# Minibinder substitutions at a helix and strand of a STAS/SEC14 domain

The target was a STAS/SEC14 domain-containing protein from Myxococcota. Its binding site comprised a helical face, a neighbouring strand and adjoining loops, against which a 73-residue minibinder placed two helices and their connecting loop. All structures and binding outcomes described here were computed, not measured.

Target sequence: MVTVENREGRLIEVRQTGRVTVEELQASFPVFQRILSSKRERFVMATDWRGMRVLDSKTSEFLLGIMRDKNDRIERQVLVMDPSAVMGLQVHRLFKDAGGESRAVFESPDQARAWLDGVLTPLEMGSLRRFLTAGMAA

Starting binder sequence: PERERRRAEVAALLRQLRADLAEFERDMRSGRLDWPFAGTSPRELIDRYEREFREEAERLARENGLPDFLESQ

Structure prediction before any mutation:
């Protein structure tokens, strides 16, 4: 399952769960592109991977391509994930290969929110809190 | 042919996961590691990785109908 939403300001909220496929990423891409086109300024991205299975090579390469292509549109990205060494090393490779923009990964939603403090407006931060709380049930 | 395709896909995924560990270890040695896990030592990560890798491999074999996959690897 892949969802992409822009509920407040410059905050993009992405949730990925289960075994994510290239087809699912392709299906969500028009929504992502529409959000990016709605404003001239860069966005802040919150990605929730809690409950996601490991990515196969073709899916991770497709995702990497999106990340590289959109680096100039993202001011900062935070990623939240389950405690997982295997997934953590996939994230390490993806972030290293994508290059560029300010990205961080956390196993703690509270640390993820704290890392965006001062970057998000109060309304955006409120939306982020609701988003991360909704993912805890996954 | 379907079972063999699933077997090849699982094997390729497991090879990629092992390559991720190897890349991590190289980055640690070179000092180029952007470490995503606060409070976890590299030794703890490697120990967790081997266990988690085995668990994921077993889960993938089960889900794809490959009961002897790990024994044949």
């Amino acid at each position: 399952m892949v969802t992409v939403e822009n509920r407040e300001g410059r905050l993009i909220e992405v949730r990925q769960t289960g075994r994510v496929t290239v087809e699912e990423l392709q299906a969500s891409f028009p929504v992502f592109q529409r959000i990016l086109s709605s404003k001239r300024e860069r966005f802040v991205m919150a990605t929730d991977w809690r409950g996601m299975r490991v990515l196969d090579s073709k899916t991770s390469e497709f995702l990497l391509g999106i990340m590289r292509d959109k680096n100039d549109r993202i001011e900062r990205q935070v990623l939240v994930m389950d405690p997982s060494a295997v997934m953590g090393l996939q994230v390490h490779r993806l972030f290293k290969d994508a290059g560029g923009e300010s990205r961080a990964v956390f196993e703690s939603p509270d640390q993820a929110r704290a890392w965006l403090d001062g970057v998000l407006t109060p309304l955006e931060m409120g939306s982020l809190r609701r988003f991360l709380t909704a993912g805890m049930a996954a | 042919p379907e079972r063999e395709r699933r077997r090849a896909e699982v094997a390729a995924l497991l090879r990629q996961l092992r390559a991720d560990l190897a890349e991590f270890e190289r980055d640690m040695r070179s000092g180029r590691l952007d470490w995503p896990f606060a409070g976890t030592s590299p030794r703890e990560l490697i120990d967790r990785y081997e266990r988690e890798f085995r668990e994921e491999a077993e889960r993938l074999a089960r889900e794809n109908g490959l009961p002897d996959f790990l024994e044949s690897q």

Each trial made several substitutions in the parent, the best binder up to that point, and was compared with it. Residues belong to the binder unless identified as the target's.

## The binder loop and its flanking helices

Trial 1 combined Q16->K, F37->S, L60->V and E63->Q, and was predicted to bind much more weakly. K16 reached target L55, D56 and S57, but the small serine gave up the loop's contacts with target M81, G88 and E107. Neutral Q63 lost the salt bridges to target R19 and R53, and V60 made no lasting contact. The lost aromatic packing and charge pairing probably outweighed the gain.

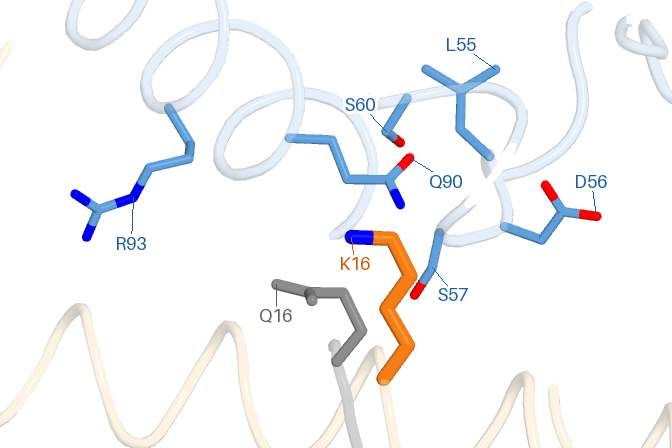
Q16->K near target L55, D56 and S57, with the old side chain gray, the new one orange and target residues blue. Dashes in these pictures mark polar contacts in a single prediction; a bond that most other predictions lack is treated as absent in the text.

In trial 2, L21->P, E23->D, P36->L and F37->Y gave a much lower predicted affinity. Proline, which tends to disrupt helices, removed the first helix's contact between position 21 and target L89. The shorter D23 no longer paired with target R93 and K96. In the loop, L36 moved from target V105 to A85 and G88, and Y37 disengaged despite remaining aromatic.

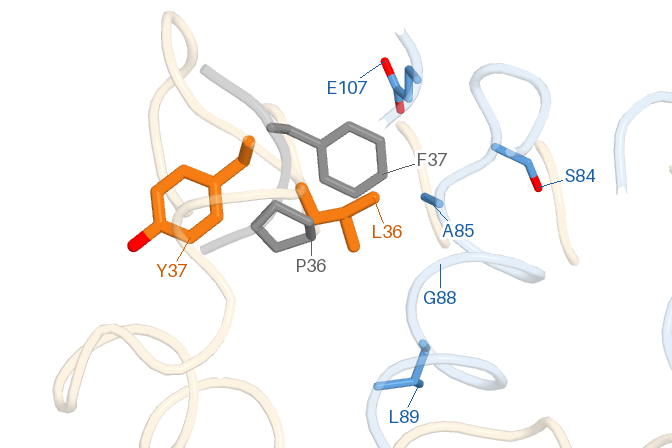
P36->L and F37->Y near target A85, G88 and E107, with the old binder superposed on the new pose.

Trial 3 introduced P36->V, S41->T, R59->E and D68->A, leaving predicted affinity essentially unchanged. Unlike proline, valine has a backbone NH, and V36 formed a backbone hydrogen bond with target V105. E59 replaced a like-charge approach to target R53 with a salt bridge, while positions 41 and 68 stayed off the interface. The contacts did not explain why these apparent gains had no effect, and the starting design remained the parent.

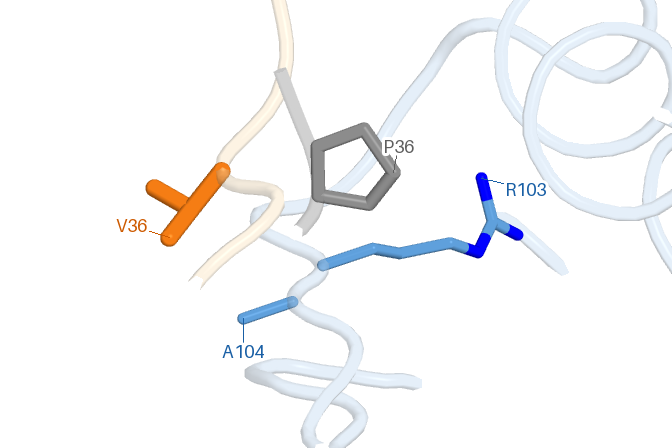
P36->V beside target R103 and A104, with the old binder overlaid on the new pose.

With F24->L, P36->V, R48->E and E52->D, trial 4 was predicted to bind far more weakly. The binder shifted, V36 hydrogen-bonded to the target strand, and L24 retained target L89. However, E48 brought a negative charge close to target E107, and the shorter D52 lost the hydrogen bonds to the backbone of target A85 and V86. These changes in the second helix were plausible causes.

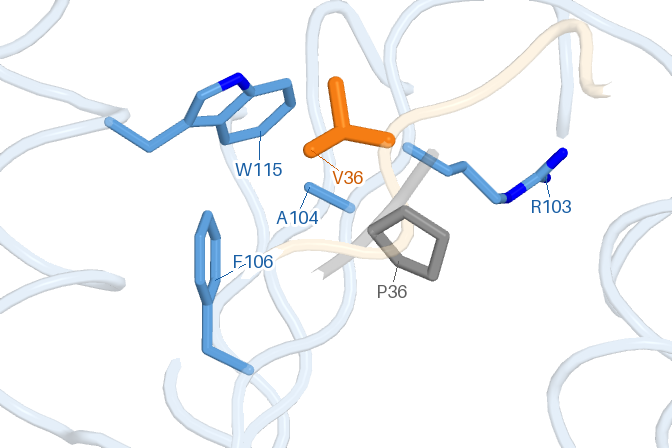
P36->V near target R103, A104 and F106, with the old binder aligned to the new pose.

Trial 5 carried L33->N, P36->V, E52->Q and L60->I, and its predicted affinity was higher. V36 again bonded to the backbone of target V105, while N33 remained peripheral. The binder repositioned: Q52 hydrogen-bonded to the backbone of target P83, and E56 took over the bonds to target A85 and V86. I60 settled against target V54 and V86, and F53 gained target V86 and L89. Better nonpolar packing may have contributed, though no substitution was isolated. All four were carried into the new parent.

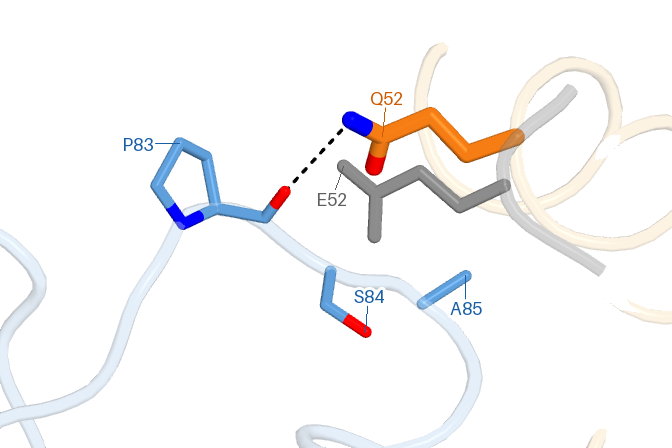
E52->Q beside target P83, S84 and A85, with the old binder superposed on the new pose.

## The target's helical face

Predicted affinity was much lower in trial 6, which combined L13->Q, L17->Y, L21->V and G39->V. In the parent, L17 lay against target V86 and Q90 and L21 against target L89, whereas L13 and G39 only grazed the target. Resizing both interface leucines may have spoiled the fit, but the variant could not be placed reliably, so its contacts were unknown.

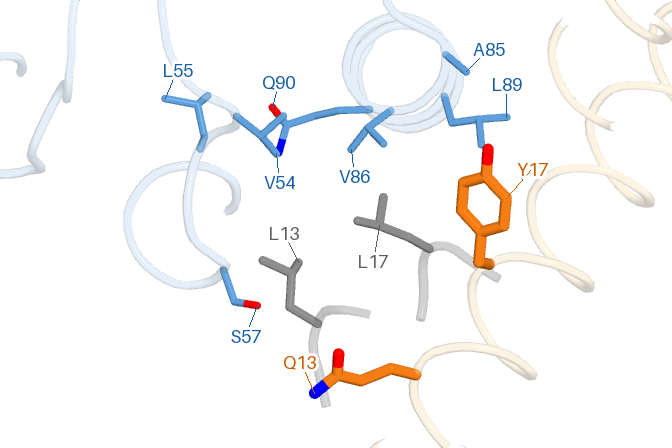
L17->Y and L13->Q with target V54, V86, L89 and Q90.

Trial 7 paired L17->Y with M28->S, W35->L and A38->M; it was predicted to bind much more weakly. Y17 touched target A85, V86 and L89, and L35 reached target H92 and F95. Yet S28 lost a marginal contact, M38 loosened the hold on target F106, and Y49, Q52 and F53 each lost an interaction. The bulkier tyrosine may have disturbed the second helix's seating.

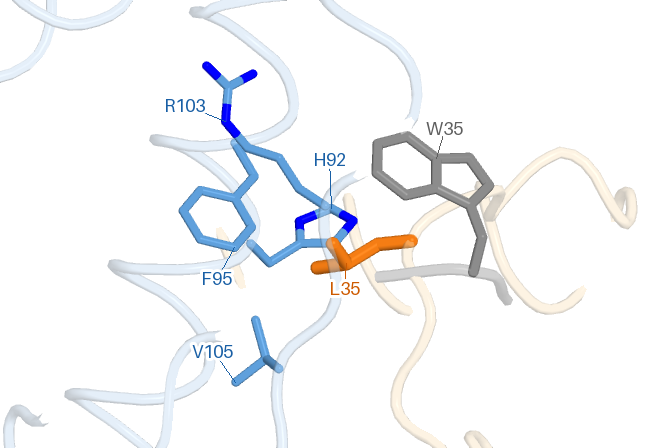
W35->L near target H92, F95, R103 and V105.

E23->W, R48->K, Q52->L and I60->F, tested in trial 8, gave a far lower predicted affinity. W23 spread over target H92, R93 and K96 but sacrificed the salt bridge to that lysine. K48 preserved the pairing with target E107. Leucine could not replace the Q52 hydrogen bond, and F60 kept target V54 but lost V86. Added hydrophobic bulk appeared to be a poor exchange for polar bonds.

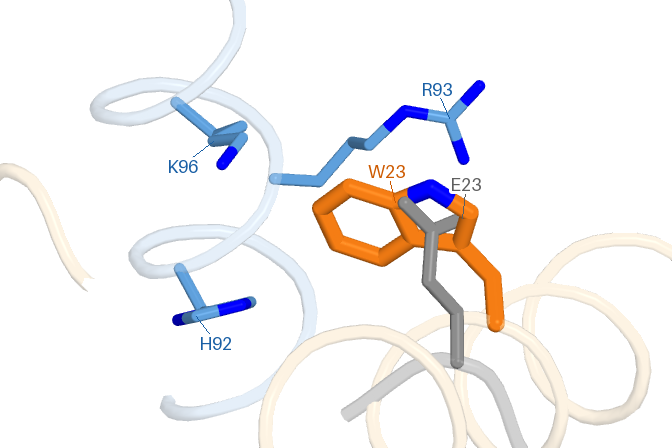
E23->W beside target H92, R93 and K96.

## The start of the target helix

Trial 9, comprising D20->Q, G39->Y, Q52->D and E56->V, was predicted to bind more weakly. E56 had hydrogen-bonded to target S84 and the backbone of A85 and V86, where a helix's first turn exposes NH groups suited to a carboxylate. V56 kept only a nonpolar contact with target V86. In the altered pose, Q20 traded its salt bridge with target R93 for a hydrogen bond to Q90. D52 bonded to target A85 and Y39 lay along the target strand, apparently without making up the losses.

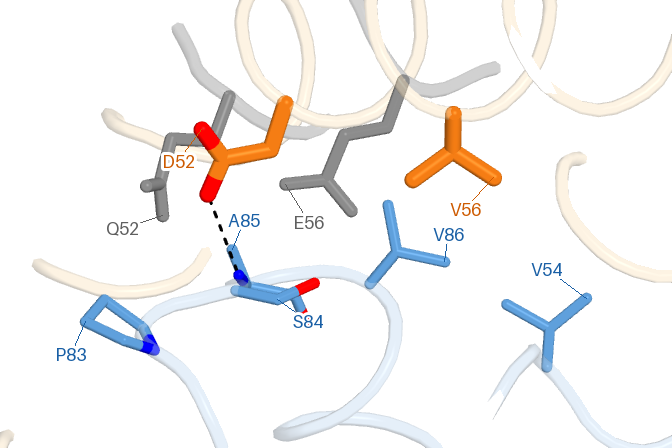
E56->V and Q52->D around target P83, S84, A85 and V86.

For trial 10, G39->I, R48->Y, E56->W and E63->Y yielded a much lower predicted affinity. Positions 39 and 63 had contributed little contact in this parent, but the other substitutions removed the charges that engaged target E107 and capped the target helix. That was a possible cause, although no dependable bound arrangement emerged to support it.

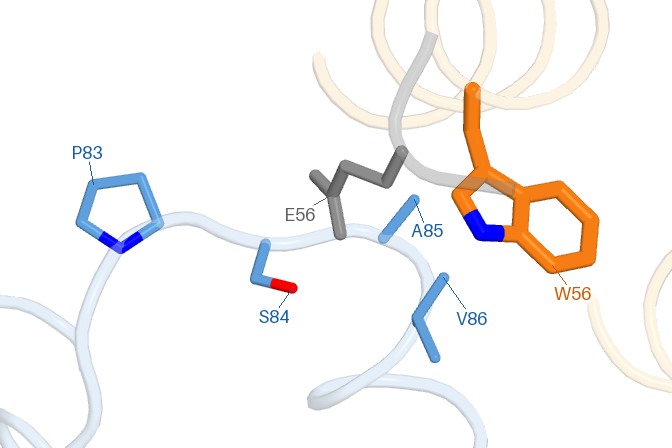
E56->W with target P83, S84, A85 and V86.

## The edge of the target strand

Trial 11 introduced D34->P, A38->P, R54->A and R59->E, and was predicted to bind more tightly. Only position 38 touched the target, where proline added A104 to the existing F106 contact. Nearby, V36 gained side-chain contacts with target H92 and V105, and F37 formed a backbone hydrogen bond with target V105. The prolines may have stiffened the loop in a shape suited to the strand, though their effect was not separated from the other changes. This variant became the parent.

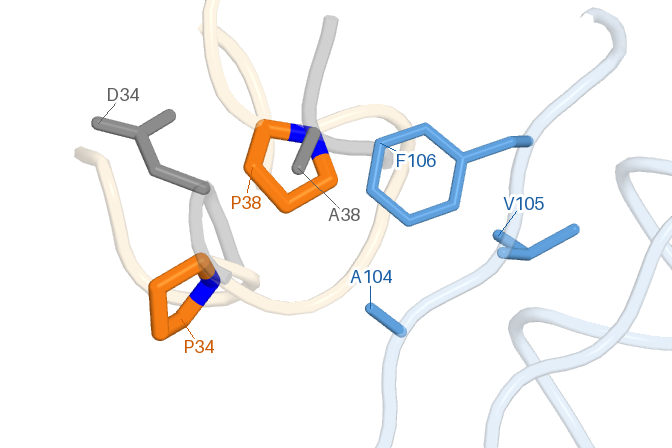
A38->P and D34->P with target A104, V105 and F106.

Predicted affinity was lower for trial 12, with E23->R, V36->G, P38->L and E56->M. R23 paired with target D97 instead of R93 and K96, and M56 could not cap the target helix. L38 left target A104 and F106 for Q111. Although G36 bonded to the backbone of target V105, W35 and F37 lost their bonds to it, consistent with a more flexible loop slipping out of register.

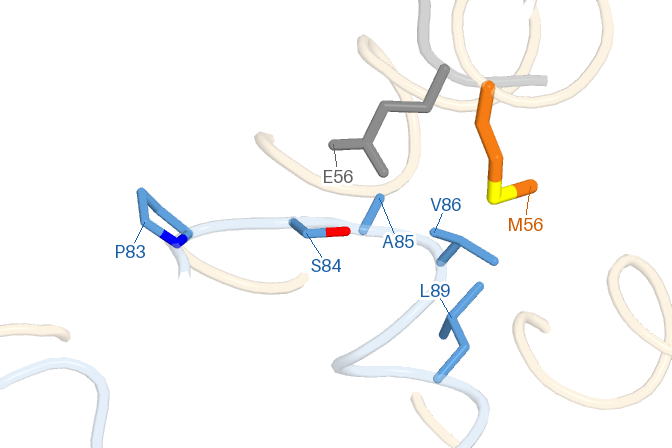
E56->M near target S84, A85, V86 and L89.

## Aromatic side chains and their neighbours

Trial 13 made E23->Q, F24->L, Q52->E and E63->G, and the variant was predicted to bind more weakly. L24 kept target L89 and H92, and E52 hydrogen-bonded to target A85 instead of P83. Q23 lost the salt bridges to target R93 and K96, and G63 lost those to target R19 and R53, which E63 had regained in this parent. Reduced charge pairing was a likely contributor, along with the loss of the F37 backbone bond.

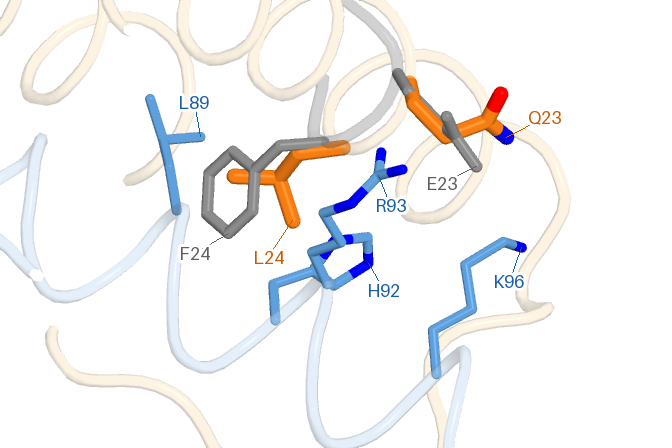
F24->L and E23->Q beside target L89, H92, R93 and K96.

In trial 14, L13->V, E23->I, V36->A and Y49->H gave a much lower predicted affinity. V13 touched target D56, but I23 forfeited the salt bridges and A36 only brushed target V105. The smaller H49 retained target A85 and L89 without reaching G88. Because glycine leaves a hollow on a helix surface, the larger tyrosine ring probably suited this spot better.

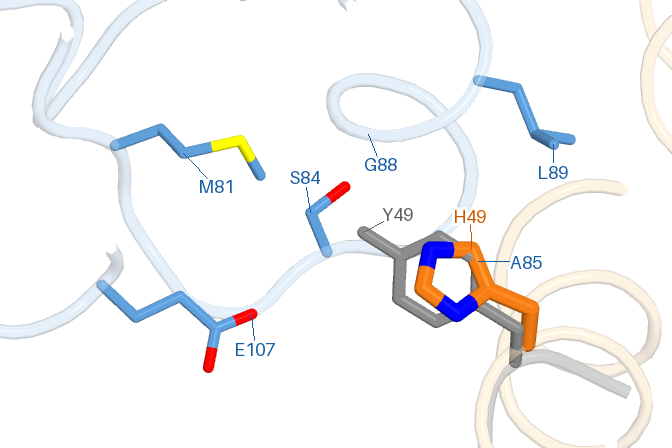
Y49->H near target A85, G88 and L89.

Trial 15 combined F24->A, N33->L, W35->D and Y49->N and was predicted to bind far more weakly. A24 and N49 each retained only target L89. D35 abandoned the tryptophan's contacts with target F95 and K96 and its backbone bond to V105. L33 gained target H92, but the binder moved and both F37 and P38 lost strand contacts. Removing three aromatic rings probably left too little buried surface.

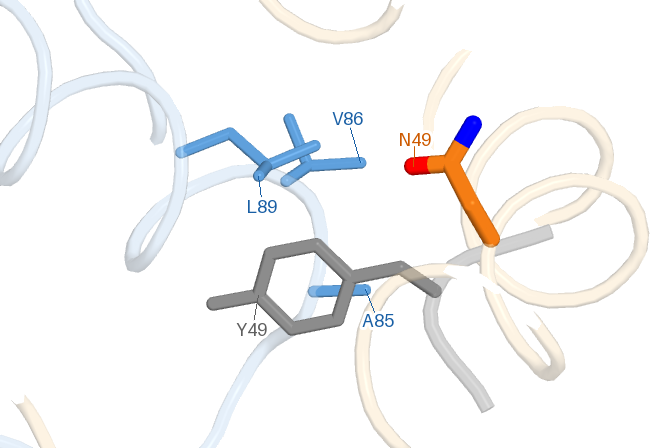
Y49->N near target A85, V86 and L89, with the old binder overlaid on the new pose.

With L13->M, V36->S, F37->L and F53->L, trial 16 had a lower predicted affinity. M13 reached target V54, but S36 made only slight contact with target V105. L37 kept target F106 and E107 while losing M81 and V105, and L53 lost target V86. W35 also left its usual partners for target M81 and G88. The smaller side chains apparently filled the site less well.

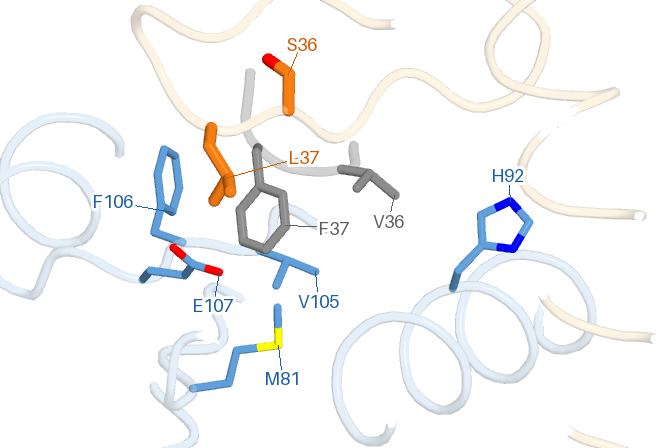
F37->L and V36->S near target M81, H92, V105, F106 and E107.

## The complete interface

The best design came from trial 11 and carried L33->N, D34->P, P36->V, A38->P, E52->Q, R54->A, R59->E and L60->I. It was predicted to bind much more tightly than the starting design, with a confidently modelled interface.

Final binder sequence: PERERRRAEVAALLRQLRADLAEFERDMRSGRNPWVFPGTSPRELIDRYERQFAEEAEEIARENGLPDFLESQ

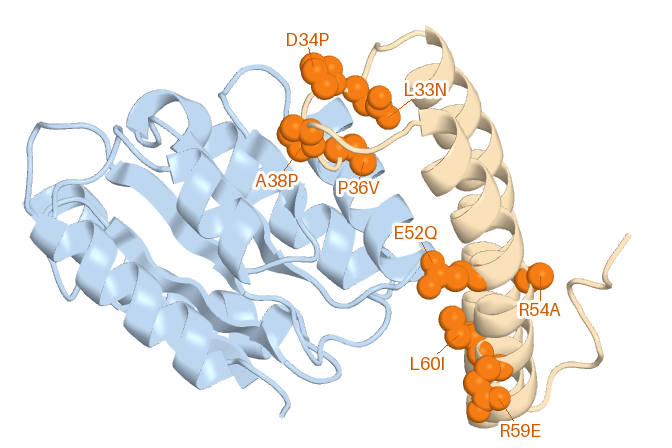
The final complex, with the target pale blue, the binder pale orange and side chains that differ from the start as orange spheres.

Because substitutions came in groups, preferences at individual positions remained inferences. The predictions favored nonpolar cover over target V86, G88, L89 and H92, supplied by leucines at 17 and 21, aromatic rings at 24, 49 and 53, and isoleucine at 60. Along the target strand they favored a proline-containing loop with W35, V36, F37 and P38, combining hydrophobic packing with backbone hydrogen bonds to target V105.

Around this core, the predictions favored acids at 20, 23 and 27 facing target R93 and K96, an acid at 63 facing target R19 and R53, and a base at 48 facing target E107. At the start of the target helix, they favored a hydrogen-bond donor such as Q52 and a capping carboxylate such as E56. They disfavored variants that shrank the aromatic side chains, put tyrosine at 17 or proline at 21, or replaced E23 or E56, even when those variants gained contacts elsewhere.